Student: The target is an HTH hxlR-type domain-containing protein from Bacteroidales.

Target sequence: MKYERKIPIDLDCGVTIYQIMVGGKWKPYLINCMNCGLKRPSELLRAIPGATKRVLAQKLNEMEQMGLVTKRLYPETPPRAEYELTETGRSLIPIIRLMDEWGLKHSCLFNEKGQYVGQNHGG

Starting nanobody, numbered sequentially along the chain: DVQLVESGGGLVQPGGSLRLSCAASGRTRGIYDTGWFRQAPGKEREFVVAIALLGLTIDAVSLEGRFTISRDNAKNTVYLQINSLRPEDTAVYYCASNTSDETGNVLRPESYDYWGQGTLVTVSS

Co-folded model of the target and the binder:
Amino acid sequence: MKYERKIPIDLDCGVTIYQIMVGGKWKPYLINCMNCGLKRPSELLRAIPGATKRVLAQKLNEMEQMGLVTKRLYPETPPRAEYELTETGRSLIPIIRLMDEWGLKHSCLFNEKGQYVGQNHGG
Amino acid sequence: DVQLVESGGGLVQPGGSLRLSCAASGRTRGIYDTGWFRQAPGKEREFVVAIALLGLTIDAVSLEGRFTISRDNAKNTVYLQINSLRPEDTAVYYCASNTSDETGNVLRPESYDYWGQGTLVTVSS
């Protein structure tokens, strides 16, 4: 974004590139949903109940523009849309799994309300 | 290696509810996805519901939300809650899990490495 550029984007940093393509809310969830076999916008929305239809459509468009998904339109009444991961999009699944595994190993640092409580002192 | 044992099946009246359990043992920390499938006599095994990476739950839309899945990590157990039971829900119910990065499509039985023996649910007509 032209008005948000207070710090130059470091394109020599692979983590920065990842954050540009996949960062923010919902994209990892959408990638996993499509990897799980979901194709239609209604299926994706059903699987992510905290998201709105408009926000998911926006994220899917961003992902298509970045080459992470492809959209197919079927000539029906009304038209039916299906999304699929590209090879690039699918290659993100192992990365997302590793991030999830790492996070879950540290879940004991958080209480049931999701608040950080730090290292345990009661074993 | 993972072992899965289903329980909770039985005979129920139409409109009733039933909770099935899938207890996992062995190397359970490597489980990525856990799903429930069912197989009626003479039919192919069909997808019911799964709990997947990132805690996502995915259900078969044709089942109209009557089947929900939950997880109790302390007991290494996954539950299938079946509500508003119908005679067509009569089937052997199987739980399945995978531990492979290569098997992500939770809708397909081929994506699961480990299977339970099944528990019979019979809904009287």

Tutor: All the structures and binding effects here are computed predictions, not laboratory measurements.

Student: The first step is G30S, in CDR1. What happens?

Tutor: G30 has no consistent contact with the target, and the predicted effect is neutral. Serine only grazes target R97, apparently adding little. The starting design remains the parent.

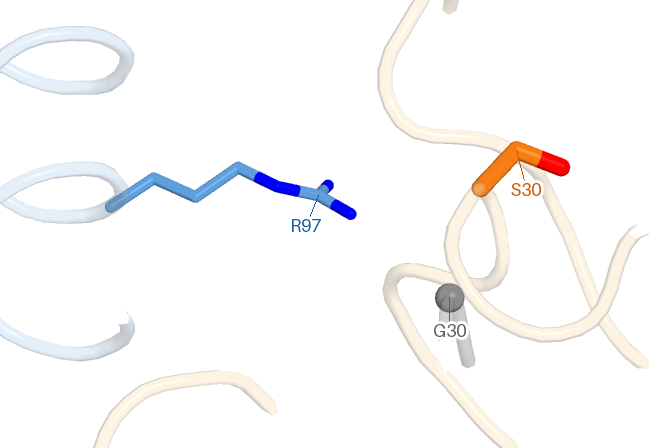
G30S near target R97, with the old side chain gray, the new one orange and target residues blue. Only one of the repeated predictions is pictured each time, with dashes for its possible hydrogen bonds; a bond that most other predictions lack is treated as absent in the text.

Student: In CDR3, D101 forms a salt bridge and a backbone hydrogen bond with target R97. What about D101Q?

Tutor: The predicted effect is negligible, so the parent stays. Glutamine loses both interactions, suggesting that this charge pair contributes little.

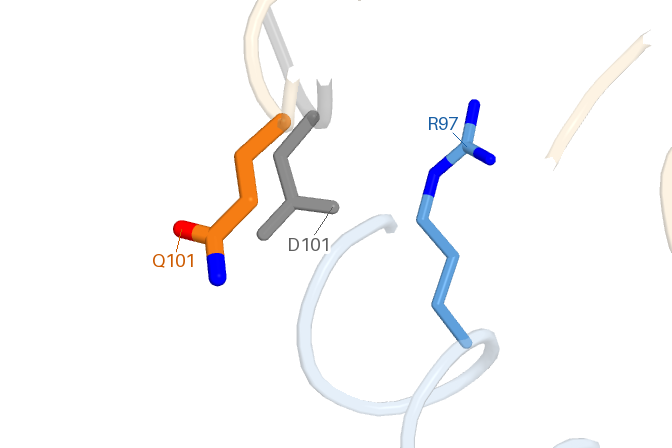
D101Q with target R97.

Student: Next is L53G+S100L+G104H+L107F.

Tutor: L53, in CDR2, lies against target N32, R97 and D100. In CDR3, S100 has a backbone hydrogen bond to target R97, while G104 and L107 skim the region around target C36. The predicted effect is neutral, and nothing is kept. Glycine gives up the leucine's packing, but H104 makes backbone bonds with target N35 and G37, and F107 reaches target L38. Gains and losses may cancel.

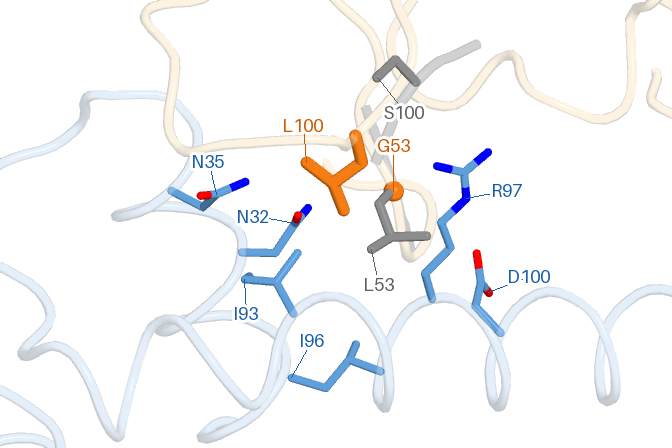
L53G and S100L with target N32, R97 and D100.

Student: A52, in CDR2, just brushes target N32 and C36. How does A52I fare?

Tutor: Its predicted effect is positive, making this the parent. Isoleucine settles against target C36, probably filling space that alanine leaves open beside a fairly nonpolar side chain. Some neighboring contacts fade, including binder I58's with that cysteine.

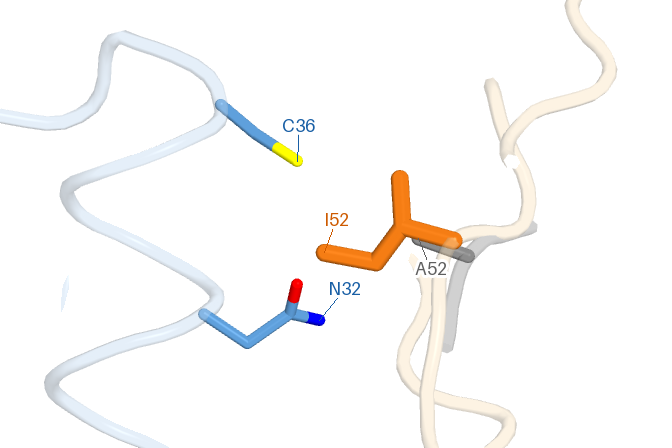
A52I with target N32 and C36.

Student: And D33I+I52S+L54K+N105T?

Tutor: Binder D33 lightly touches target C36, I52 rests on it, and N105 meets target G37. L54 nestles among target P28, Y29, I96 and D100. The predicted effect is strongly negative, and the parent stands. No reliable binding pose emerges. Putting polar or charged groups on largely hydrophobic surfaces at 52 and 54 is a plausible cause, though no mutation is isolated.

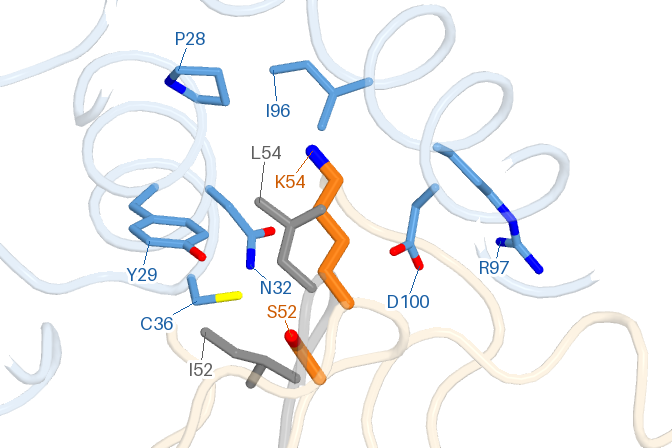
L54K and I52S laid onto the parent's pose, with target P28, Y29, C36 and I96.

Student: What comes of L56I+T57K+G104T+L107F?

Tutor: In CDR2, L56 leans on target Y29 and T57 grazes A47. G104 skims target N35 through G37, and L107 has no regular partner. Together they have a positive predicted effect, and all four enter the parent. I56 contacts target C33 and A47 as well as Y29, and F107 covers target L38. K57 and T104 remain marginal. Broader hydrophobic packing may explain the gain, but the credit belongs to the set.

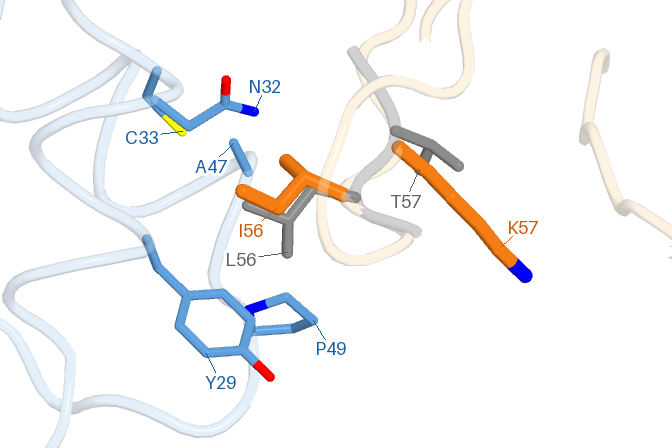
L56I and T57K with target Y29, C33 and A47.

Student: T103, in CDR3, only brushes target N35. Does T103G matter?

Tutor: The predicted effect is neutral, leaving the parent in place. Glycine keeps the same faint contact, so the threonine side chain seems to do little in this design.

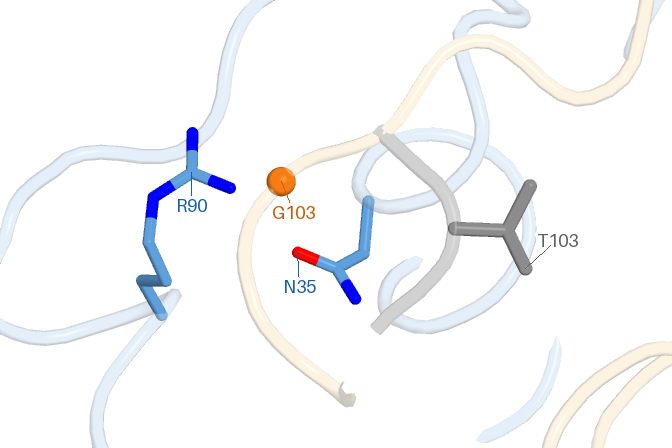
T103G with target N35 and R90, the old binder laid onto the new pose.

Student: Then L53F+D59E, both in CDR2?

Tutor: L53 sits against target N32, R97 and D100, and D59 forms a salt bridge with target R46. Here the predicted effect is negative, so the pair is dropped. Phenylalanine adds contact with target I96, while glutamate loses the bridge despite keeping the charge. The ring may fit awkwardly, or the longer acid may be poorly placed; this step cannot separate them.

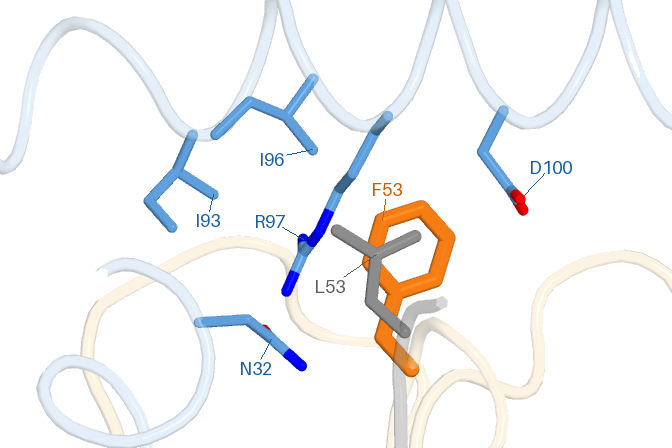
L53F with target N32, I96, R97 and D100.

Student: How about I58Y+T104D+N105Y+F107H?

Tutor: I58 and F107 both rest on target L38, while T104 and N105 lightly touch the stretch around target C36. The predicted effect is negative by a wide margin, and the parent is retained. Y58 spreads across target L38, E43, R46 and A47, hydrogen bonding to R46. D104 makes backbone bonds with target N35 and G37, Y105 meets G37, and H107 leaves L38. These mostly richer contacts don't explain the drop.

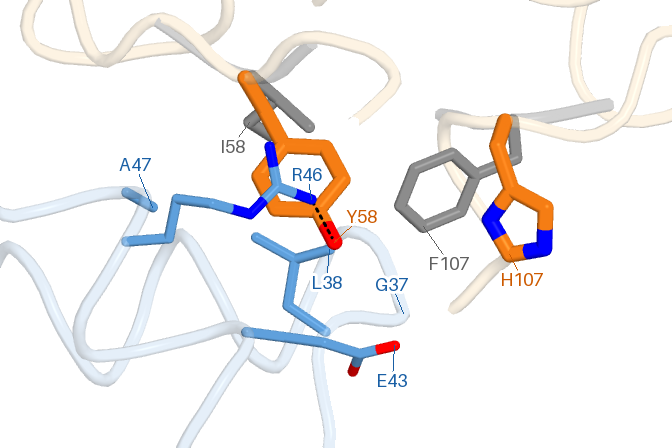
I58Y and F107H with target L38, E43, R46 and A47.

Student: What does D59Y+S100E do?

Tutor: D59 pairs with target R46, and S100 by now has no lasting contact. The predicted effect is neutral; neither is adopted. Tyrosine loses the bridge, framework residue V61 leaves target R46, and E100 merely grazes target R97. The bridge looks dispensable, which makes L53F the likelier culprit in the earlier pair.

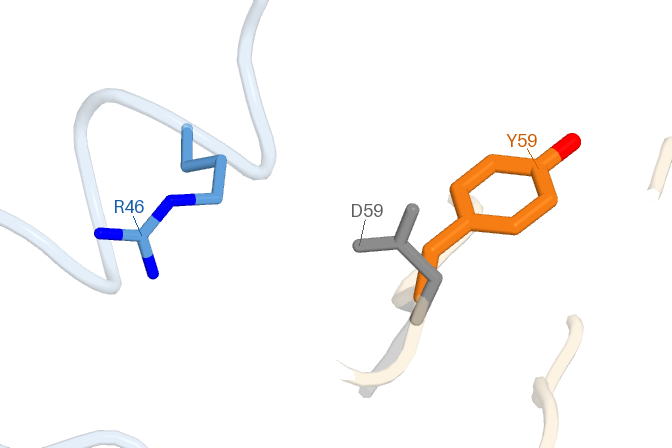
D59Y with target R46.

Student: I56 touches target Y29, C33 and A47, and F107 touches target L38. What happens with I56V+F107S?

Tutor: This has a negative predicted effect and is discarded. Valine, one carbon shorter, keeps only target Y29, and serine loses target L38. Reduced hydrophobic packing at either site could be responsible.

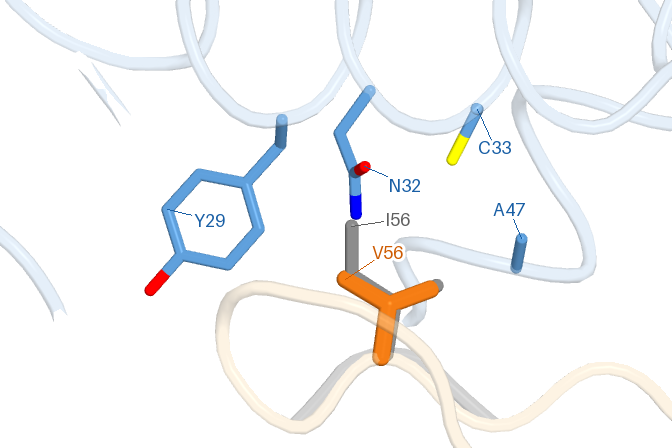
I56V with target Y29, C33 and A47.

Student: Next comes R29Y+L54G+I58N+T103L.

Tutor: Binder R29, in CDR1, forms a salt bridge with target E101 but lies near the like-charged K105. L54 fills the patch at target P28, Y29, I96 and D100, I58 meets target L38, and T103 brushes target N35. A large negative effect is predicted, so the parent holds. The variant has no dependable pose. Both combinations replacing L54 end this way, suggesting that it is an anchor, although losing I58 could also matter.

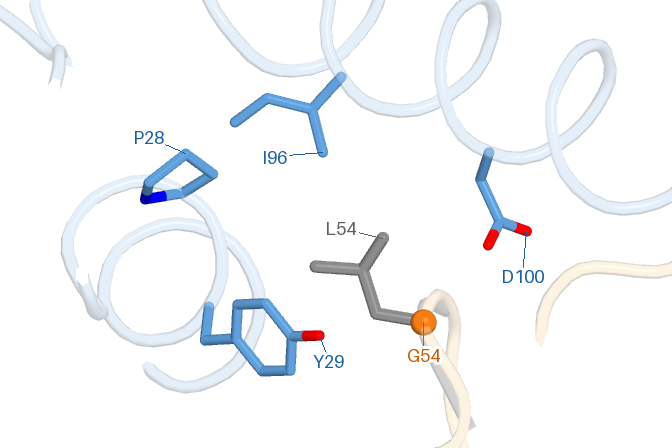
L54G with target P28, Y29, I96 and D100.

Student: And F107S alone, at the residue resting on target L38?

Tutor: The predicted effect is neutral, with no change of parent. Serine again loses that contact, so the ring appears optional. This points to I56V as the main cost in the earlier pair, unless the two losses matter only together.

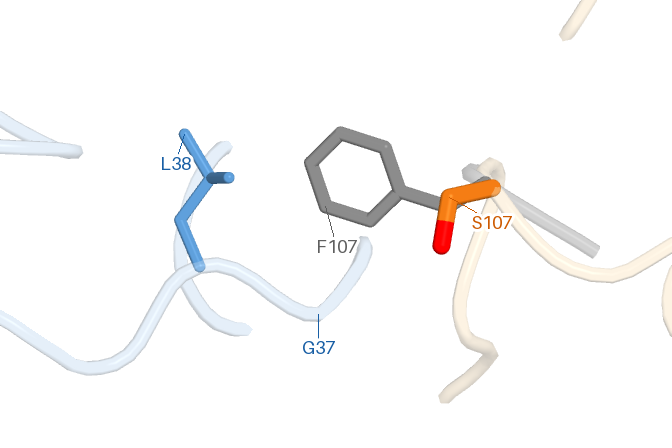
F107S with target G37 and L38.

Student: What about G30S+D33N, both in CDR1?

Tutor: G30 has no regular contact, and binder D33 just reaches target C36. The predicted effect comes out positive, and both join the parent. S30 grazes target R97 and N33 still only brushes C36, so these contacts offer little explanation. Since G30S was neutral in the starting design, removing the charge at 33 may help, perhaps by settling the loop. D33N is not isolated, however.

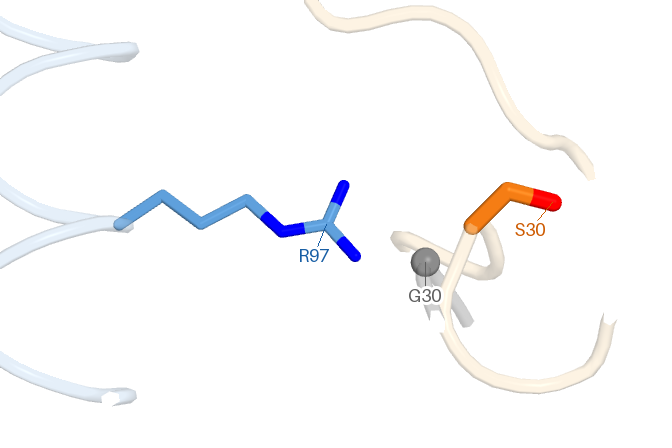
G30S beside target R97.

Student: How does L53G+I56L+T104G+F107L fare?

Tutor: L53 lies against target N32 and R97, and I56 against target Y29, C33 and A47. T104 now makes backbone bonds with target N35 and G37, and F107 covers target L38. The predicted effect is sharply negative, and the set is rejected. G53 keeps only its backbone bond to target N32, L56 keeps only Y29, and G104 loses its bonds, though L107 still reaches L38. Binder R29 and I31 also lose backbone bonds to target R97. L53G was tolerated in another combination, so the damage may be cumulative.

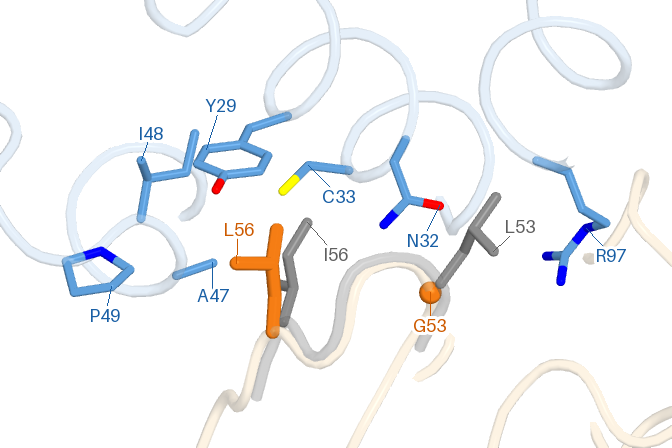
I56L and L53G with target Y29, N32, C33, A47 and R97.

Student: And R29Y+N33Y?

Tutor: Binder R29 now has a backbone hydrogen bond to target R97, and N33 lightly touches target C36. The predicted effect is neutral, so the parent stays. The tyrosine at 29 only skims target R97 and E101, and the one at 33 has no stable contact. Binder Y32 gains hydrogen bonds to target N32 and N35 and contact with I93, which may compensate.

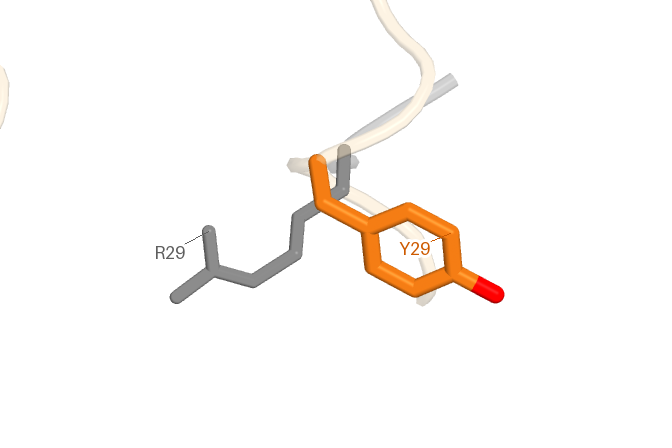
R29Y, with no target residue close enough to be drawn.

Student: Which design is best overall?

Tutor: The one carrying G30S+D33N+A52I+L56I+T57K+G104T+L107F. It is predicted to bind far better than the start, with a confidently modelled interface.

Final sequence: DVQLVESGGGLVQPGGSLRLSCAASGRTRSIYNTGWFRQAPGKEREFVVAIILLGIKIDAVSLEGRFTISRDNAKNTVYLQINSLRPEDTAVYYCASNTSDETTNVFRPESYDYWGQGTLVTVSS

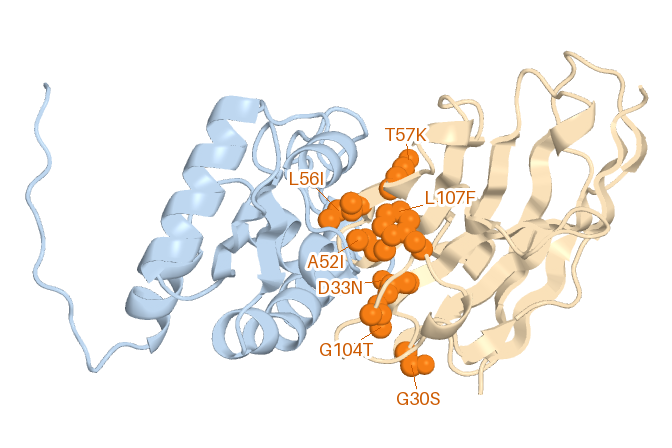
The final complex, with the target pale blue, the binder pale orange and side chains that differ from the start as orange spheres.

Student: So what does this target want from a binder?

Tutor: The predictions favor well-fitted aliphatic side chains in CDR2: isoleucine at 52 against target N32 and C36, leucine at 54 among target P28, Y29 and I96, and isoleucine at 56 spanning target Y29, C33 and A47. Leucine at 53 and isoleucine at 58 extend that surface. The evidence is most direct for 52, as the others change only in combinations.

Around this core, the modelled interface uses backbone hydrogen bonds, from binder 29 and 31 to target R97 and from binder 104 and 106 to target N35 through G37. Serine at 30 with asparagine at 33 is favored as a pair. The salt bridges from 59 and 101, and the ring at 107, seem optional.

The predictions argue against shrinking the CDR2 core or making it polar, and against valine or leucine at 56. Combinations with aromatics at 53 or 58 also fare worse despite added contacts, so fit appears to matter more than bulk.